# Mutating a helical minibinder against a PepSY domain-containing protein

The starting design was an 85-residue minibinder of three helices, two of which lay against its target, a PepSY domain-containing protein from Xanthomonadaceae. Every structure and every effect on binding described here was computed, not measured.

Target sequence: MRRWILATSLALSACAAHADGLQNKWRLEISGNAESAGQIVVQVAPEKGEPIRATTQVAAGRAENAVARDIGTALQMVASNRYSVEVDDGEDVLVKKREGERDFAVTVIENTVQGVRVDIDAE

Starting design: MSIEERAEYVKRRLRSYKRQLKQAMARGASIDEIMRIFMEVQRIMDEAVKYFKKKGEEADEALQQLYRLHQTIAQAVQRYMAANQ

Predicted structure:
């Protein structure tokens, strides 16, 4: 029962992390250390075409800077041919469209890692 | 080479690497081996994206097909890495 309530809250939080509109660049701000194992799924949705999903597995105890690097690596694997992905200031992930791409949206589809928040800002 | 012929060539190459990755995963290959194969997928995609973007909007469908195939491959690699950490 309590796990259902927590999972529901996390799922709603992940869904609510959708940033406004379409931009040419986005910043993901990672804060907090992993208090549990889990996964974080980030979706990059261009104005036109198929959305891209990057899945990051996170171990309990993972520091926020390491979580940011892990998310950056996952995004690079699925999206580096379309988006420039870099970790900025140790705990931010900067995503910029490459030449010839359309503006895009970024959403946190799922975050089951207790203690970690992922906030999305237009850059 | 036409847009369609080039796209089919690239898809065949990507499907060949996908099979190679599946076979390596089935036999429990190391993360290092999986990543070496996947880096070839990345190189092929980078070259293909450059080619098709120069062709303009008439290559948009070809690009979307390649992006879908690439995402399938990349996600399989991500799942394998997660299971073998």
């Amino acid at each position: 029962m309590r796990r259902w309530i927590l999972a529901t809250s996390l799922a709603l939080s992940a869904c609510a992390a959708h940033a406004d509109g379409l931009q040419n660049k986005w910043r993901l701000e990672i804060s907090g250390n992993a208090e549990s194992a889990g996964q974080i799924v980030v979706q990059v949705a261009p104005e036109k075409g198929e959305p891209i999903r990057a899945t990051t597995q996170v171990a309990a105890g993972r520091a926020e800077n390491a979580v940011a690097r892990d998310i950056g690596t996952a995004l690079q694997m699925v999206a580096s041919n379309r988006y420039s992905v870099e970790v900025d200031d140790g705990e931010d992930v900067l995503v910029k469209k490459r030449e010839g791409e359309r503006d895009f949206a970024v959403t946190v589809i799922e975050n089951t890692v207790q203690g970690v928040r992922v906030d999305i800002d237009a850059e | 080479m036409s847009i369609e012929e080039r796209a089919e060539y690239v898809k065949r190459r990507l499907r060949s690497y996908k099979r190679q990755l599946k076979q390596a995963m089935a036999r429990g290959a190391s993360i290092d081996e999986i990543m070496r194969i996947f880096m070839e997928v990345q190189r092929i995609m980078d070259e293909a994206v450059k080619y098709f973007k120069k062709k303009g909007e008439e290559a948009d469908e070809a690009l979307q097909q390649l992006y879908r195939l690439h995402q399938t491959i990349a996600q399989a690699v991500q799942r394998y890495m997660a299971a073998n950490q």

The binder's F38, V77, Q78 and M81 gathered around M77 on a target helix, while its H70 and A74 covered target V78. Binder Q71, Q75 and Q78 hydrogen-bonded to the backbone along a neighboring target strand. Salt bridges reached two target loops, joining binder R68 to target E50 and binder K53 to target E101.

Each round mutated the best design so far, called the incumbent, and mutations were carried forward only when the variant replaced it.

## Round 1: Q71→R

With Q71→R in helix 3, the design ranked far lower than the start. The glutamine had packed against target I52 and hydrogen-bonded to the backbone of target P51 and R53. The variant could not be placed reliably on the target, so a poor fit of the longer, charged side chain is only an inference.

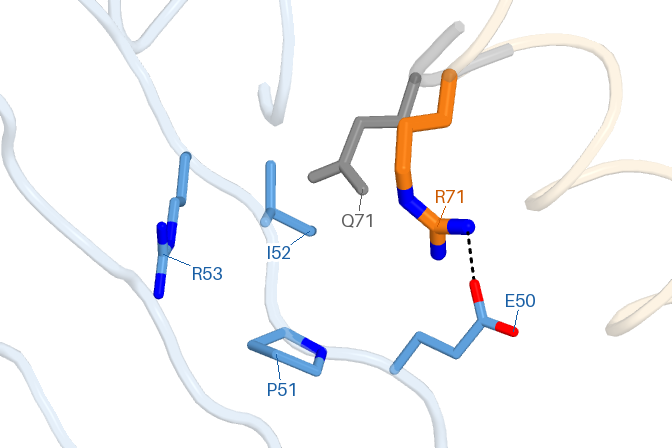
Binder Q71→R beside target E50, P51, I52 and R53, with the old side chain gray, the new one orange and target residues blue. The close-ups each come from a single predicted structure, whose polar contacts are dashed; the text goes by what most predictions agree on, which may be fewer bonds.

## Round 2: Q71→K and Q78→L

The helix 3 pair Q71→K and Q78→L gave a much poorer predicted binder. It replaced two amides that had bonded to the target backbone, Q71 at target P51 and R53, and Q78 at target T55 and A74. The binding geometry was again uncertain, and the effects of the two mutations could not be separated.

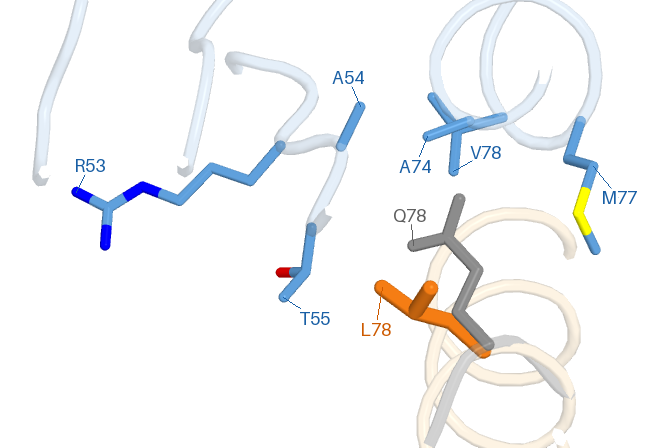
Binder Q78→L, with the variant laid onto the earlier design's pose, near target T55, A74, M77 and V78.

## Round 3: H70→Q

H70→Q, in helix 3, reduced predicted binding. The histidine ring had rested on target V78, whereas the glutamine hydrogen-bonded to target N81. Binder Q78 also lost its bond to the backbone of target T55. In this background, the new polar contact apparently did not repay those losses.

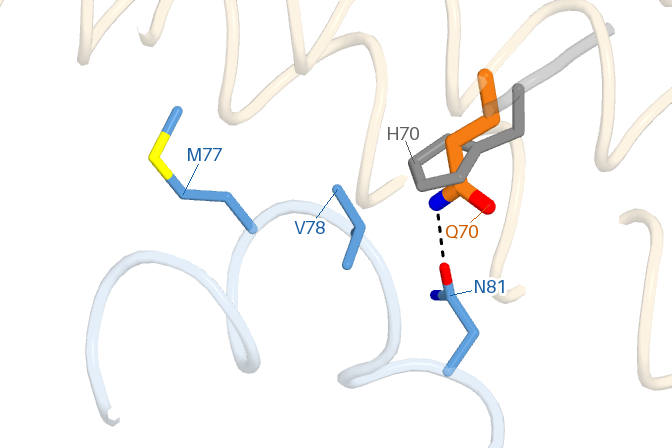
Binder H70→Q with target M77, V78 and N81.

## Round 4: K11→L and K53→R

With K11→L in helix 1 and K53→R in helix 2, the design ranked higher and became the incumbent. Position 11 made no lasting target contact as either residue. At position 53, arginine preserved the lysine's packing and salt bridge with target E101, although contacts with target E99 and G100 were absent from this model. The contacts did not explain the gain, and neither mutation could be credited alone.

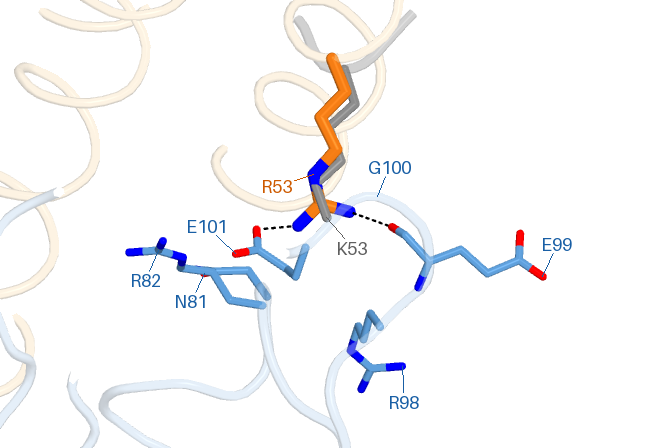
Binder K53→R near target R82, E99, G100 and E101.

## Round 5: Y67→E and R68→Y

Together, Y67→E and R68→Y in helix 3 were predicted to destabilize the complex greatly. Glutamate at 67 stayed against target R82, as the tyrosine had, and added a salt bridge to it. Tyrosine at 68, however, only grazed target E50, where arginine had supplied packing and an opposite charge. The new ion pair may have been a poor substitute for the old one, for the ring at 67, or for both.

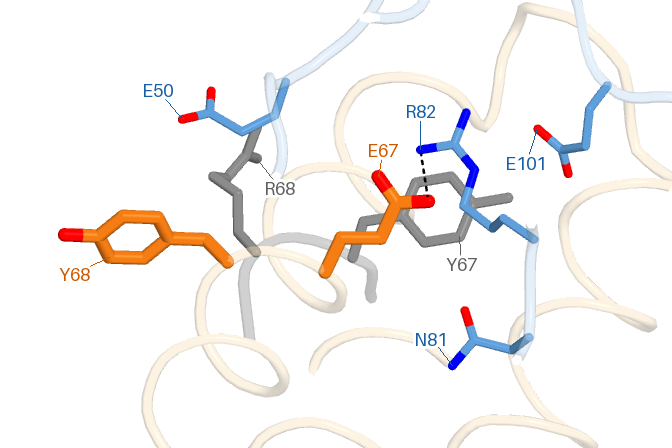
Binder Y67→E and R68→Y with target E50, N81, R82 and E101.

## Round 6: M1→Q and M45→A

The variant carrying M1→Q at the N-terminus and M45→A in helix 2 scored far below the incumbent. Position 1 had no persistent target contact, and position 45 only brushed target N81, both before and after. Binder Q71 lost its hydrogen bond to the backbone of target R53, but the mutated residues' own contacts offered no explanation.

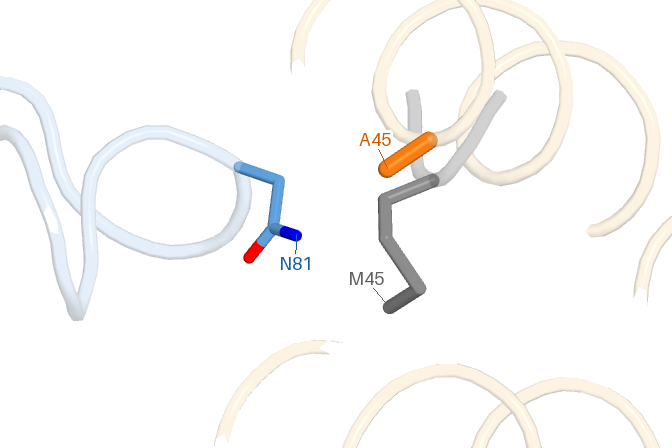
Binder M45→A beside target N81.

## Round 7: Q42→N and Y67→L

Predicted binding was sharply reduced by Q42→N in helix 2 combined with Y67→L in helix 3. Q42 had hydrogen-bonded to the backbone of target M77; asparagine, one methylene shorter, scarcely reached target M77 and N81. Leucine kept the tyrosine's contact with target R82, but binder R53 no longer packed against target E101. Either shortened side chain could have contributed.

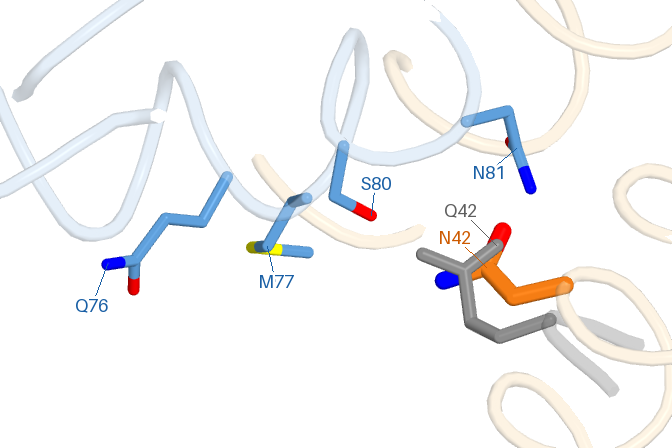
Binder Q42→N with target Q76, M77, S80 and N81.

## Round 8: Q78→L

On its own, Q78→L was predicted to stabilize the complex, and it was carried forward. The glutamine had touched target M77 and hydrogen-bonded to the backbone of target A74. Leucine packed against both residues, suggesting that this nonpolar patch suited a hydrocarbon better than an amide. Elsewhere, binder Q64 gained a bond to the backbone of target E50, while binder Q71 lost its bond to target R53. In hindsight, Q71→K was the likelier cause of the drop in round 2.

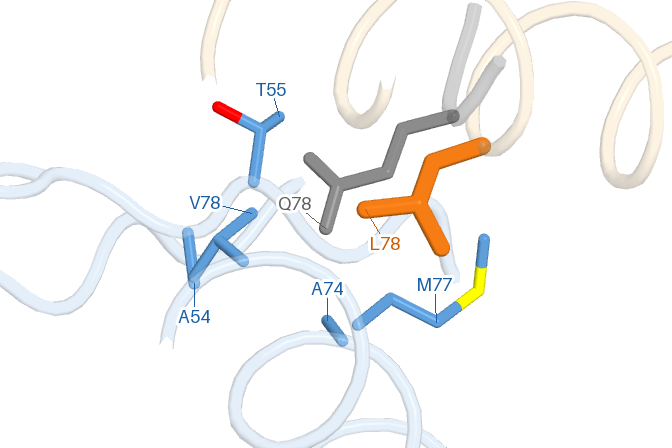
Binder Q78→L among target A54, T55, A74, M77 and V78.

## Round 9: V49→Y

V49→Y, in helix 2, left predicted binding essentially unchanged, and the incumbent stayed. Valine had made only glancing contact with target N81. Tyrosine reached target R82 and E101 and hydrogen-bonded to the latter. Meanwhile, binder R53 lost its salt bridge to target E101, along with its unfavorable closeness to target R82. Gains and losses seem to have cancelled.

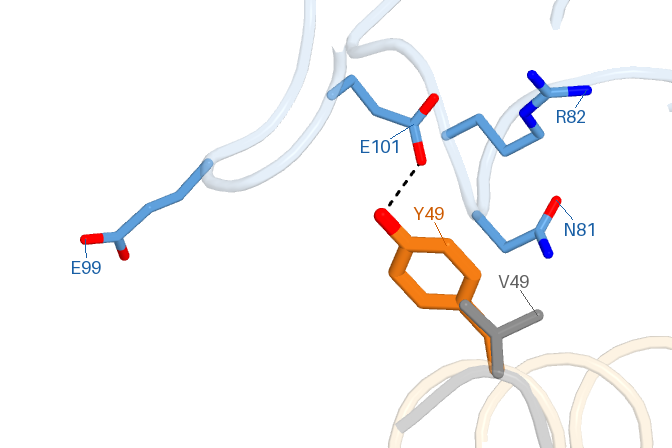
Binder V49→Y with target N81, R82, E99 and E101.

## Round 10: Q71→R

Tried on the current incumbent, Q71→R ranked far lower. The arginine formed a salt bridge with target E50 in place of the glutamine's packing against target I52, and binder Q64 lost its bond to the backbone of target E50. A fit against the strand probably mattered more than another positive charge near a glutamate already paired with binder R68.

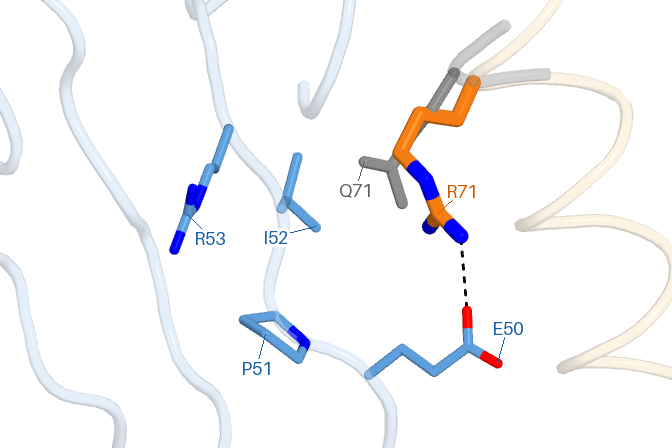
Binder Q71→R near target E50, P51, I52 and R53.

## Round 11: R13→E

The charge reversal R13→E in helix 1 scored about level with the incumbent and was not kept. Neither side chain engaged the target steadily, consistent with a tolerant position. The bond from binder Q64 to the backbone of target E50 disappeared at no evident cost.

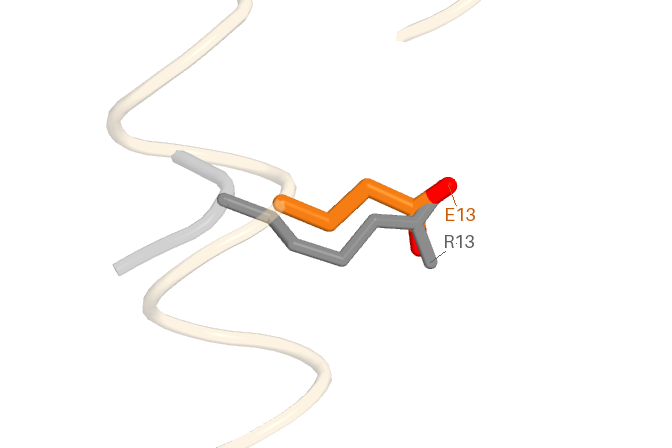
Binder R13→E, with no target residue close enough to be drawn.

## Round 12: Q42→N and Q75→E

Combining Q42→N in helix 2 with Q75→E in helix 3 produced a poorer predicted binder. Position 42, only loosely engaged in this incumbent, gained a backbone hydrogen bond with target N81. Position 75 lost its bond to the backbone of target R53, perhaps because a carboxylate cannot donate a hydrogen bond as an amide can. Target M77 also exchanged contact with binder M81 for binder M35. Each mutation's share remained unresolved.

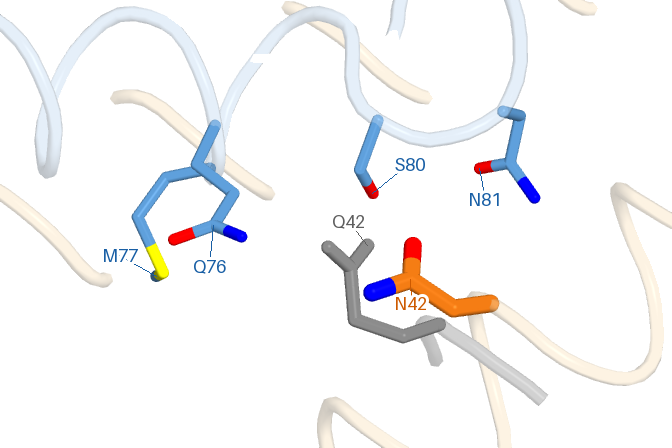
Binder Q42→N beside target Q76, M77, S80 and N81.

## Round 13: Q71→N

Q71→N scored below the incumbent. The shorter amide hydrogen-bonded to the backbone of target R53 but gave up the packing against target I52. Since arginine had also lost that contact, glutamine's particular length and shape appeared to matter here, beyond its ability to form hydrogen bonds.

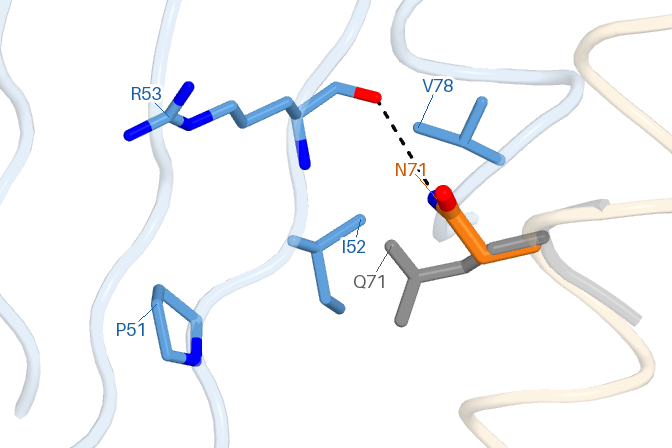
Binder Q71→N with target P51, I52, R53 and V78.

## Round 14: Q64→F and R68→Q

Q64→F and R68→Q, a turn apart in helix 3, greatly reduced predicted binding. Phenylalanine lay against target E50 but lacked the glutamine's hydrogen bond to its backbone. Glutamine at 68 kept neither the arginine's packing nor its salt bridge. Target E50 thus lost its polar partners, a plausible reason for the decline.

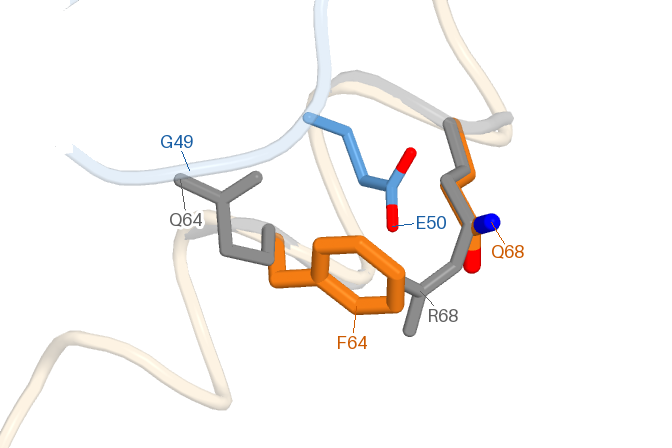
Binder Q64→F and R68→Q beside target G49 and E50.

## Round 15: Q64→E and H70→Q

Q64→E and H70→Q, both in helix 3, gave a better predicted binder, which became the incumbent. E64 kept the bond to the backbone of target E50 and added packing against target G49 and E50, despite bringing two negative charges close. Q70 traded the histidine's packing on target V78 for light contact with target M77, V78 and N81, while binder A74 gained contact with target M77. The loss with H70→Q alone in round 3 hints that Q64→E helped, but the background had changed and that mutation was never tested alone.

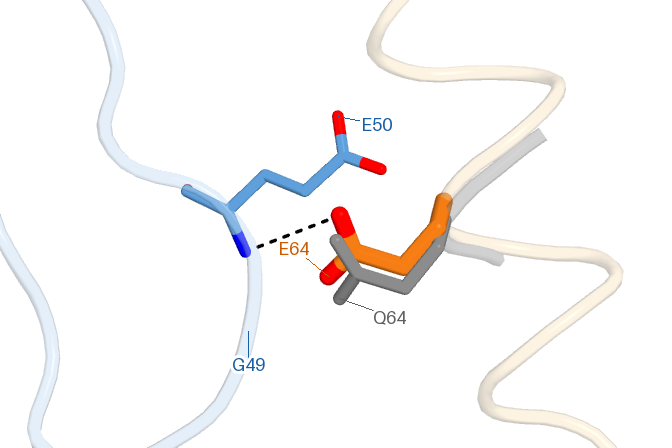
Binder Q64→E beside target G49 and E50.

## Round 16: M45→A and A59→G

With M45→A in helix 2 and A59→G in helix 3, the design ranked far below the new incumbent. Position 45 still only skimmed target N81, and position 59 had no regular target partner in either form. Binder D46 gained a hydrogen bond to target N81, but binder E64 and R68 lost packing on the target's E50 loop. Removing a bulky side chain or placing glycine in a helix could each have loosened the bundle.

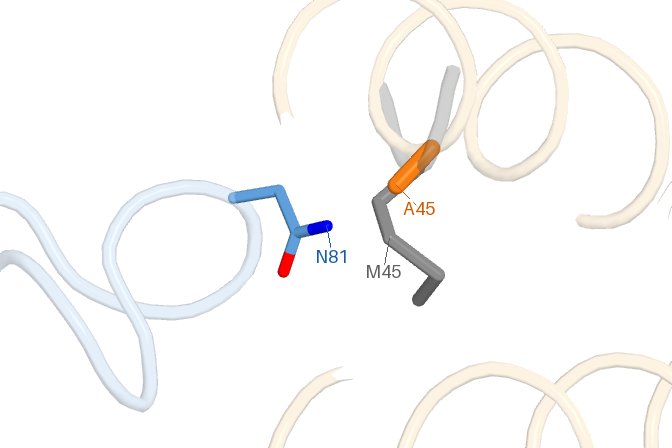
Binder M45→A near target N81.

## Round 17: M45→A

M45→A alone was predicted to destabilize the complex severely, so it needed no partner mutation to cause a drop like those of rounds 6 and 16. Its faint contact with target N81 persisted, and binder D46 again bonded to that residue, yet binder E64 and R68 both lost packing against target E50. The methionine may therefore have supported the arrangement of the binder's helices, acting on the interface indirectly.

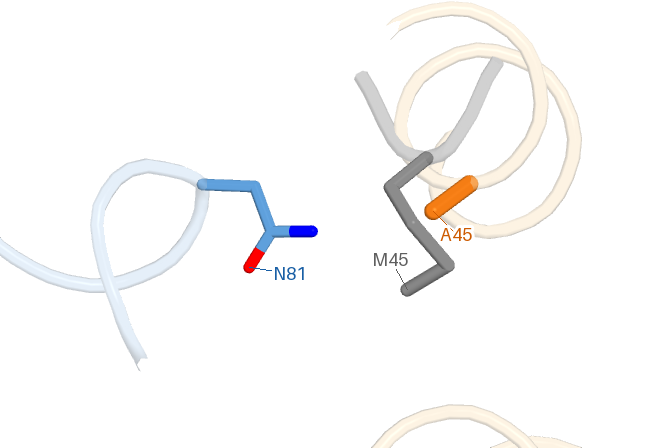
Binder M45→A with target N81.

## Round 18: Y67→F

Predicted binding was about the same after Y67→F in helix 3, so tyrosine was retained. Both rings rested against target R82, suggesting that the hydroxyl was dispensable. Binder Q42 and D46 gained hydrogen bonds with target N81, while binder R53 lost its packing on target E101 and its proximity to target R82.

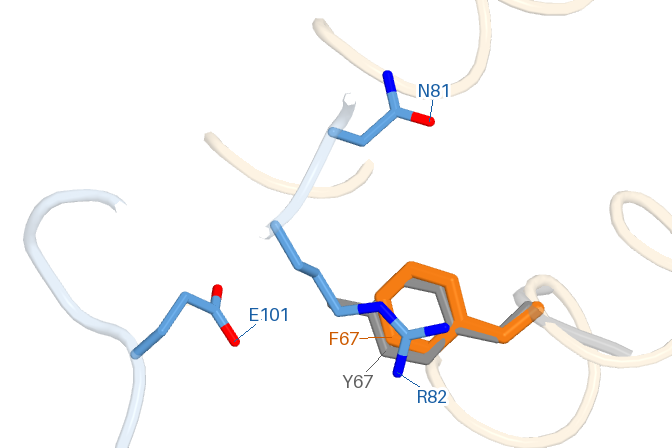
Binder Y67→F with target N81, R82 and E101.

## Round 19: F38→W and R68→Y

F38→W in helix 2, paired with R68→Y in helix 3, scored far below the incumbent. Tryptophan contacted target M77 as phenylalanine had, but binder M81 lost its hold on that residue, possibly through crowding. Tyrosine at 68 lost the salt bridge and packing with target E50. The result echoed rounds 5 and 14, although R68 was never mutated alone.

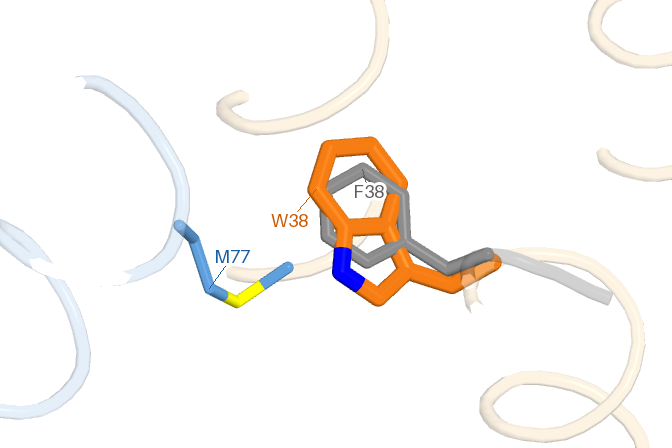
Binder F38→W beside target M77.

## The final design

The best design was the incumbent from round 15, carrying K11→L, K53→R, Q64→E, H70→Q and Q78→L. It ranked far higher than the start, and its interface was predicted with confidence.

Final design: MSIEERAEYVLRRLRSYKRQLKQAMARGASIDEIMRIFMEVQRIMDEAVKYFRKKGEEADEALEQLYRLQQTIAQAVLRYMAANQ

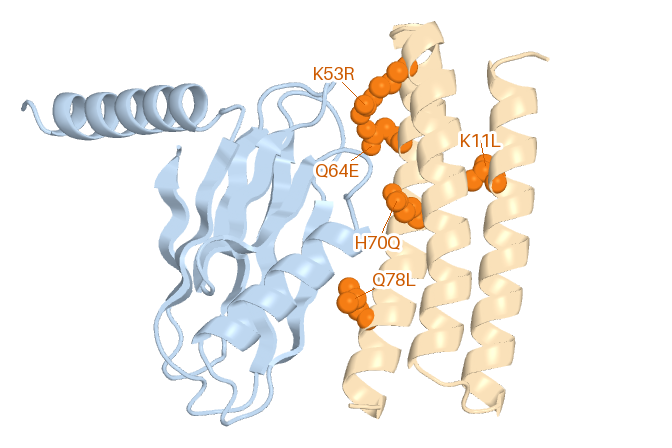
The whole final complex, with the target pale blue, the binder pale orange and side chains that differ from the start as orange spheres.

## What this target wants from a binder

The predictions favored a nonpolar cluster around target M77, formed by binder F38, A74, V77, L78 and M81. Leucine at 78 was the only mutation that improved predicted binding by itself. Along the target strand, they favored glutamine at binder position 71, against target I52, and more tentatively at 75, bonded to the backbone of target R53.

At the target loops, the preferred design paired binder R68 with target E50 and binder R53 with target E101. It also set binder E64 against target G49 and E50, and an aromatic ring at binder position 67, where tyrosine and phenylalanine served about equally, against target R82.

The predictions argued against arginine or asparagine at binder position 71, and against trimming binder M45 to alanine, however slight its target contact. Replacing binder R68 or shortening binder Q42 was also disfavored, though only ever alongside another mutation. New salt bridges did not improve predicted binding when they came at the expense of established contacts.